Researcher: The target is an acyl-CoA thioester hydrolase from Ruminobacter.

Target sequence: MSHLYTFESHQKVQFYDCDPMGVVWHGNYLKYLEVARGEFLDFIGYGYRRIRDDGNFFPIVDERMKYLHSLRLGDEFTVVVYLDEYVNRLVHSFEIIRDGEICVKAKTVQVCLPVSGSELSFFMPQGFVNAVEALPGVSEKAGA

Starting minibinder: QPKFPLTAKQWKRLIKSAERIAESVGSPVDDDSFKFTLDVGGQKFRGPYKELLEFLEEQARAQQ

Modelled complex:
Amino acid sequence: MSHLYTFESHQKVQFYDCDPMGVVWHGNYLKYLEVARGEFLDFIGYGYRRIRDDGNFFPIVDERMKYLHSLRLGDEFTVVVYLDEYVNRLVHSFEIIRDGEICVKAKTVQVCLPVSGSELSFFMPQGFVNAVEALPGVSEKAGA
Amino acid sequence: QPKFPLTAKQWKRLIKSAERIAESVGSPVDDDSFKFTLDVGGQKFRGPYKELLEFLEEQARAQQ
């Protein structure tokens, strides 16, 4: 695997995530990814509050989902967040795992958009890059 | 961010990065409606994707 870092978010299916049969509606899987990514970014000290405070927005510009097995009301699951790129794009891969079974695979791509305009920044903010590179092993795996 | 001045190889890697960003946002080379900003060692660029590529290619050539 060529992932730069691995982070785990532990979550549980809520009543309001489900259809009347107790099965998670497919659109709510995006919320699980969002929670996990937010936890990871908070963990490195560069969460969405800091992104905004530094004058930036990280819009999702590409998103891919594979739904392999349904989650149901009350299921506990882990969202595994893999960091894949961070210098020019923020790229994450995800696996949602219940009882050792991979239920969802996903990938998201974000870019940096300064809030002052409609122009994309070619580089992610330096503070963000520094925060990521403070994680053990990331600089070595990136081949910088 | 890479340290300035950049080698020709480093400039060529930035061209590849620009292509990846453009692919991600769906911006074709000739689309002037989408703009980018870049700051490398105090050199600043602002403009559409086509001009970004031209800027990066010129920098790479100048360092050969």
């Amino acid at each position: 695997m060529s992932h730069l870092y691995t982070f785990e978010s532990h979550q549980k299916v809520q009543f309001y995530d489900c259809d009347p049969m107790g099965v998670v509606w497919h659109g709510n899987y995006l919320k699980y990814l969002e929670v996990a990514r937010g936890e990871f970014l908070d963990f490195i000290g560069y969460g969405y509050r800091r992104i905004r405070d530094d004058g930036n927005f990280f819009p999702i510009v590409d998103e891919r989902m594979k739904y392999l097995h349904s989650l149901r009301l009350g299921d506990e699951f882990t969202v595994v967040v893999y960091l894949d790129e961070y210098v020019n794009r923020l790229v994450h891969s995800f696996e949602i795992i219940r009882d050792g079974e991979i239920c969802v695979k996903a990938k998201t791509v974000q870019v940096c958009l300064p809030v002052s305009g409609s122009e994309l920044s070619f580089f992610m903010p330096q503070g963000f890059v520094n925060a990521v590179e403070a994680l053990p092993g990331v600089s070595e795996k990136a081949g910088a | 961010q890479p340290k300035f001045p950049l080698t020709a190889k480093q400039w060529k890697r930035l061209i590849k990065s620009a292509e990846r960003i453009a692919e991600s946002v769906g911006s074709p080379v000739d689309d002037d409606s989408f703009k980018f900003t870049l700051d490398v060692g105090g050199q600043k660029f602002r403009g559409p994707y086509k001009e970004l590529l031209e800027f990066l290619e010129e920098q790479a050539r100048a360092q050969q």

Modeller: Every structure and binding outcome here is computed rather than measured.

Researcher: The first step is T37V, in the binder's first strand. T37 touches target E119 and forms backbone hydrogen bonds with target L120 and F122. What happens?

Modeller: Predicted binding is about the same, so the starting design remains the current lead. Valine keeps those contacts and adds target S121. The pairing runs through the backbone, which probably explains the tolerance.

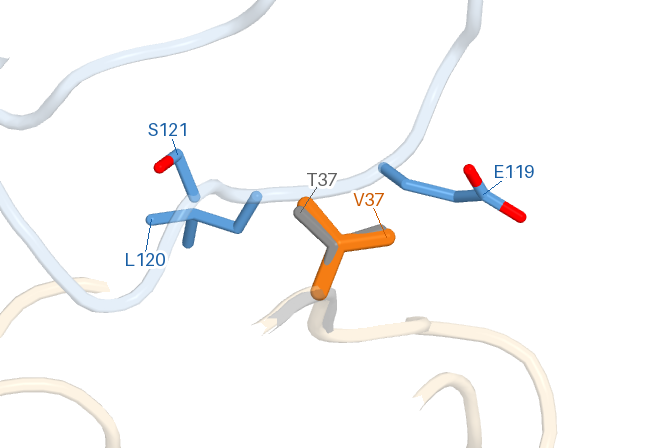
T37V beside target E119, L120 and S121, with the old side chain gray, the new one orange and target residues blue. Dashes in these pictures mark polar contacts in a single prediction; the text follows the consensus of the predictions, so the two can differ.

Researcher: In the binder's first helix, S17 hydrogen-bonds to target N88 and rests against N88 and F122. How does S17M fare?

Modeller: It outperforms in silico and becomes the current lead. Methionine touches both residues and has a backbone hydrogen bond to N88. Elsewhere, binder I21 gains target L120, while binder P2 and L38 lose target F123. A longer nonpolar side chain may cover the F122 ring better.

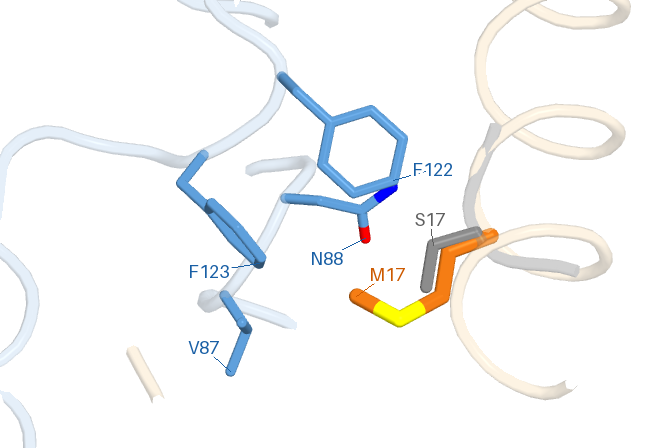
S17M with target V87, N88, F122 and F123.

Researcher: What about A8L, in the same helix? A8 has no consistent target contact.

Modeller: It is computed to be strongly unfavorable, and no reliable bound arrangement emerges. The contacts don't explain why.

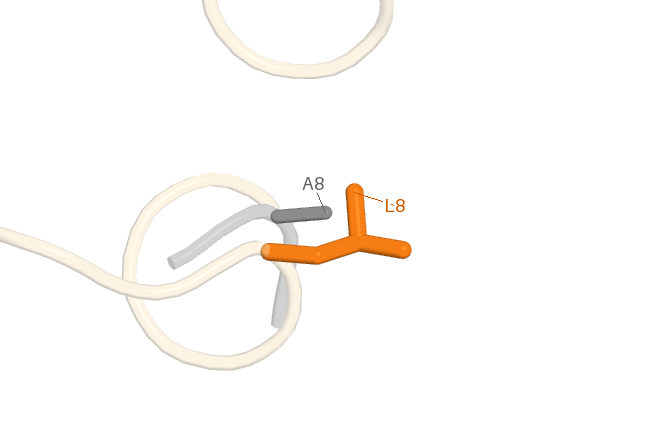
A8L overlaid on the earlier design's pose, with no target residue close enough to show.

Researcher: And M17Y, replacing the methionine against target N88 and F122?

Modeller: That is predicted to bind worse, so methionine stays. Tyrosine makes the same contacts, but its rigid, bulky ring may fit less comfortably.

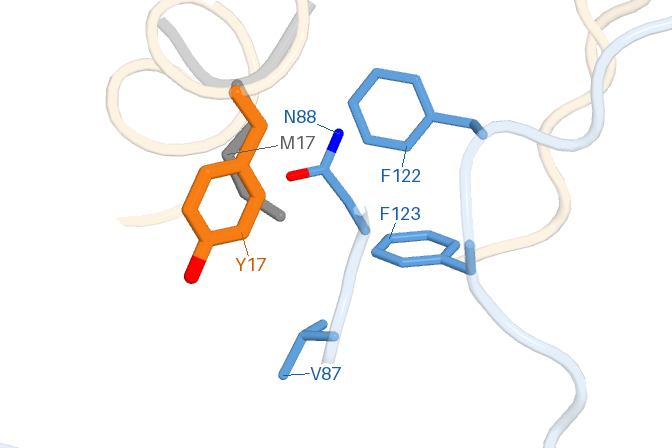
M17Y with target V87, N88, F122 and F123.

Researcher: L52, in the binder's second helix, leans on target F122. What does L52K do?

Modeller: It underperforms heavily in silico, leaving the binder's placement uncertain. Burying a charge beside an aromatic ring is probably costly.

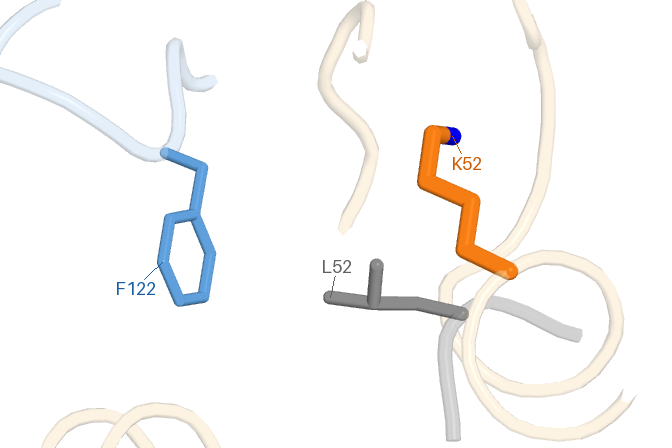
L52K overlaid on the earlier design's pose, near target F122.

Researcher: And L52R, at that same contact with target F122?

Modeller: It is predicted to bind far worse, again without a dependable pose. Both results suggest this spot needs a nonpolar side chain, and leucine stays.

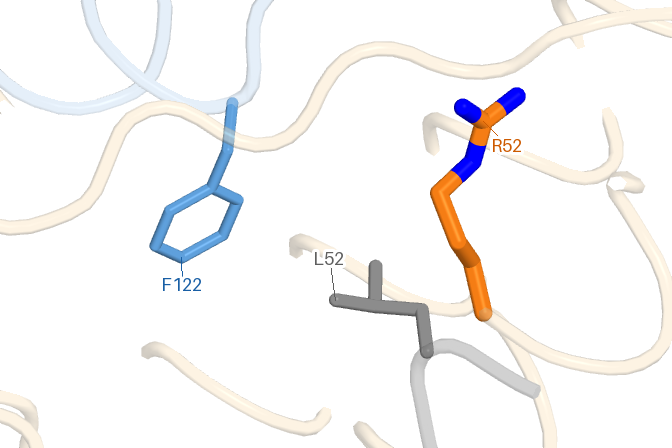
L52R near target F122.

Researcher: Binder L38 meets target F122 from the first strand. How about L38Y?

Modeller: The substitution is computed to be highly unfavorable. No convincing complex forms, perhaps because the larger, polar-tipped ring crowds the packing around F122.

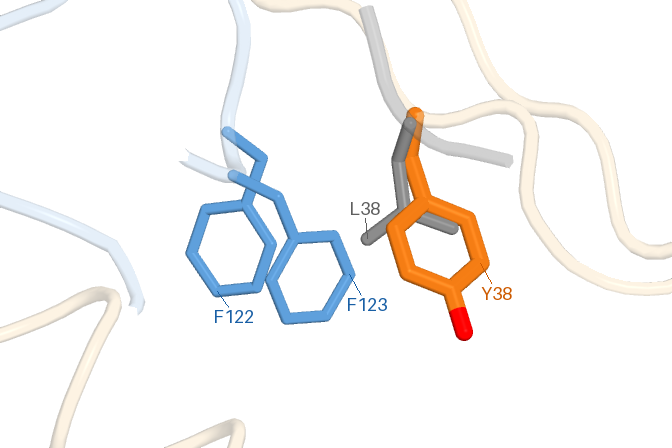
L38Y with target F122 and F123.

Researcher: At the binder's N-terminus, Q1 touches target F123. What follows from Q1P?

Modeller: It ties with the current lead in silico and isn't kept. Proline also touches F123, so that contact apparently doesn't require glutamine.

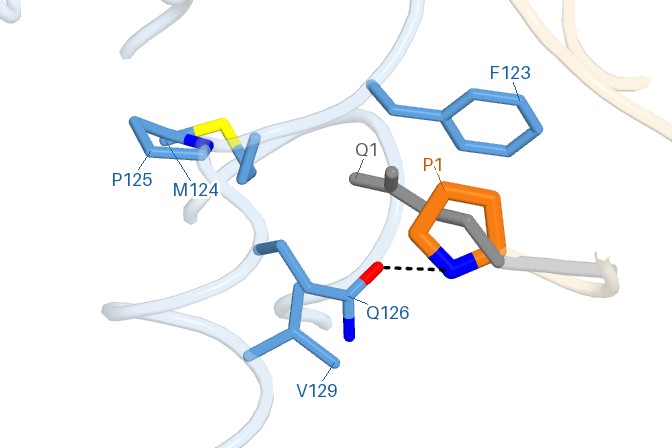
Q1P near target F123, P125 and Q126.

Researcher: What about T37D, where threonine touches target E119 and pairs with the backbone of target L120 and F122?

Modeller: Predicted binding holds level, and threonine stays. Aspartate loses the E119 contact but preserves the pairing, while contacts appear elsewhere, including binder M17 with target V87. As with valine, the backbone seems to matter most.

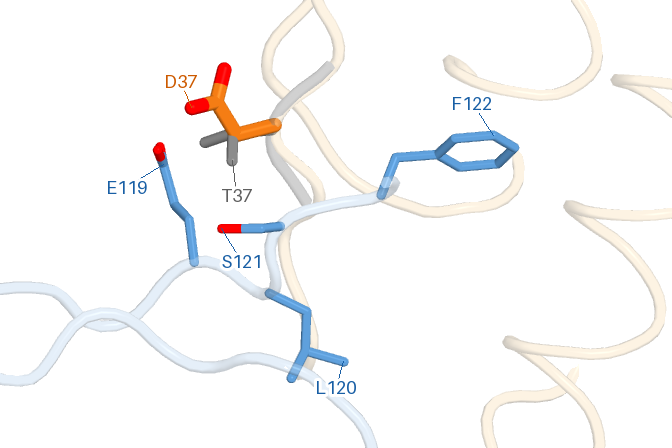
T37D with target E119, L120, S121 and F122.

Researcher: Binder M17 has its backbone hydrogen bond to target N88 and lies against N88 and F122. How does M17I compare?

Modeller: It is computed to be about neutral, so methionine remains. Isoleucine touches both residues without the hydrogen bond, and binder L14 loses target F123. Alongside serine and tyrosine, this suggests that moderate nonpolar bulk matters more than that bond.

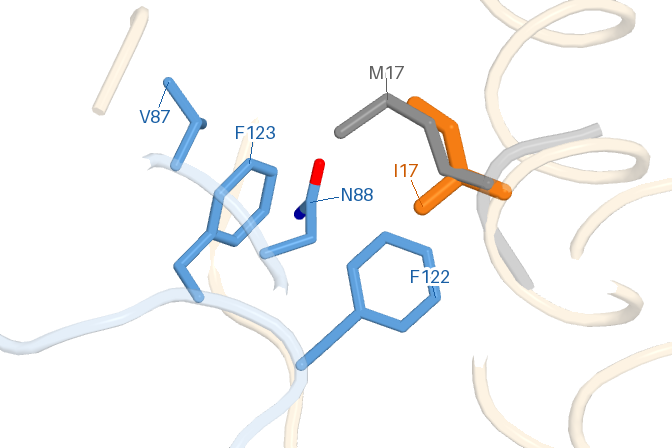
M17I with target V87, N88, F122 and F123.

Researcher: And Q1L, replacing the glutamine against target F123?

Modeller: Predicted binding hardly moves, and glutamine stays. Leucine reaches target F123 and Q126, but a chain end may be too mobile to profit.

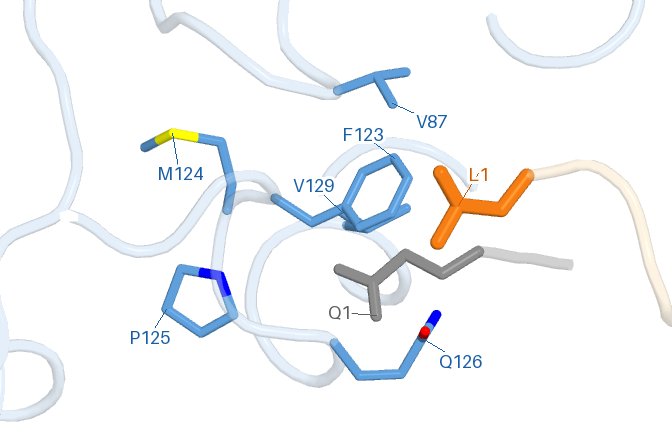
Q1L near target F123, P125 and Q126.

Researcher: F34, in the loop before the binder's first strand, contacts target S118 and L120. What does F34L do?

Modeller: It outperforms by a wide margin in silico and becomes the current lead, on top of S17M. Leucine keeps only L120. Binder M17, V25 and L38 gain target V87, L120 and F123, respectively, while binder I21 loses L120. The smaller side chain may let the helix and strand settle more snugly against the target.

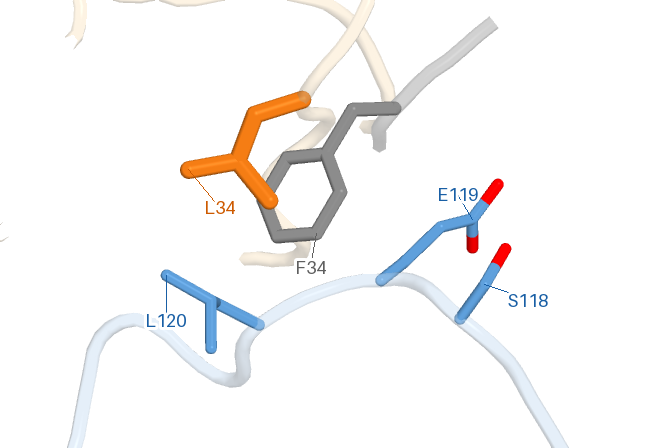
F34L with target S118, E119 and L120.

Researcher: In the binder's first helix, R20 forms a salt bridge with target E85 but sits near the positive target R89. What about R20K?

Modeller: The two are comparable in silico, so arginine stays. Lysine loses the bridge and touches R89, still pairing like charges. The bridge may contribute little overall.

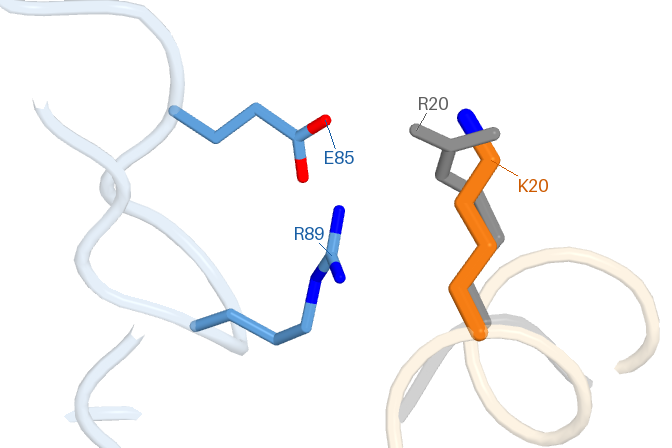
R20K with target E85 and R89.

Researcher: Binder loop residue K35 touches target E119 and shares a backbone hydrogen bond with target L120. How does K35L fare?

Modeller: It is predicted to bind about equally and isn't adopted. Leucine retains both interactions, so the charge appears dispensable. Binder I21 regains L120, while binder T37 loses a hydrogen bond to its backbone.

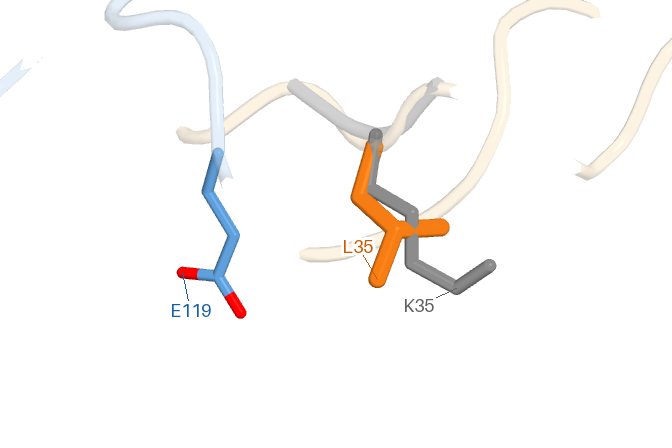
K35L beside target E119.

Researcher: Binder L14, in the first helix, lies against target F122 and F123. What happens with L14K?

Modeller: It is predicted to bind much worse, so leucine stays. Lysine keeps F122 but loses F123, and binder T37 loses a hydrogen bond to the backbone of target L120. A charge probably suits these rings poorly, as at binder position 52.

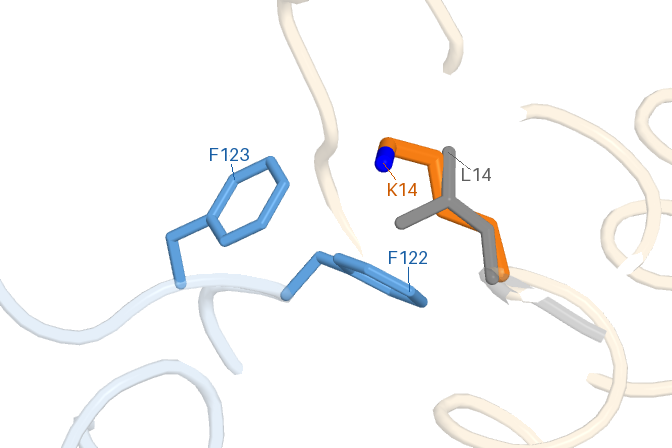
L14K with target F122 and F123.

Researcher: And R20N, replacing the arginine that bridges to target E85 near target R89?

Modeller: It is computed to be roughly neutral, leaving the current lead unchanged. Asparagine only grazes R89. Removing an attraction and a repulsion together may cancel out, though the lysine result suggests this position simply matters little.

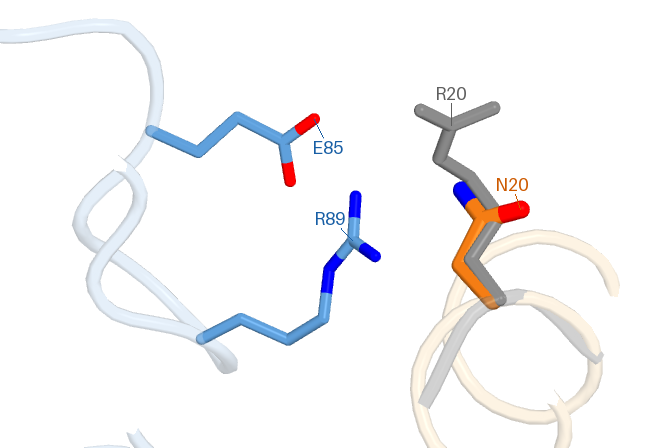
R20N with target E85 and R89.

Researcher: Binder I21, also in the first helix, contacts target R89, V111 and F122. What does I21L do?

Modeller: It is computed to be favorable and becomes the current lead. Leucine keeps V111 and F122 and no longer touches R89. Moving the branch point outward may fit this nonpolar patch better, and leucine generally suits helices better than isoleucine.

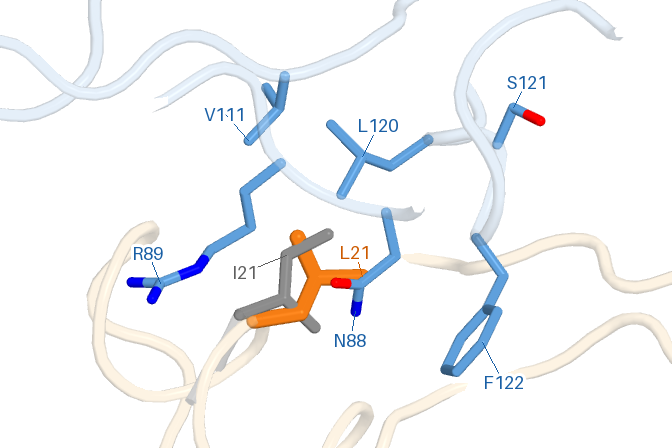
I21L with target R89, V111, L120 and F122.

Researcher: Which design is best overall?

Modeller: S17M+I21L+F34L, which is predicted to bind far better than the starting design, with a confidently modelled interface.

Its sequence: QPKFPLTAKQWKRLIKMAERLAESVGSPVDDDSLKFTLDVGGQKFRGPYKELLEFLEEQARAQQ

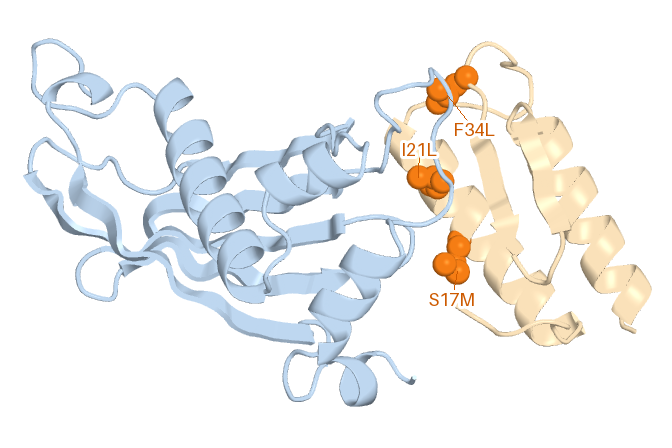
The whole complex, with the target pale blue, the binder pale orange and the S17M+I21L+F34L side chains as orange spheres.

Researcher: What does this target want from a binder?

Modeller: The predictions favor a nonpolar cradle around target F122 and F123, built from binder L14, M17, A18, L21, L38, V40 and L52, with binder V25 covering target V61, V111 and L120. Beside it, binder positions 35 and 37 pair with the target's backbone and accept different side chains.

On the binder, they favor methionine or isoleucine at 17 and leucine at 21 and 34. The benefit at 34 may be indirect, since that leucine has no steady target contact in the final complex. Positions 1 and 20 tolerate the substitutions tried. The predictions argue against positive charge at 14 or 52, tyrosine at 17 or 38, and leucine at 8.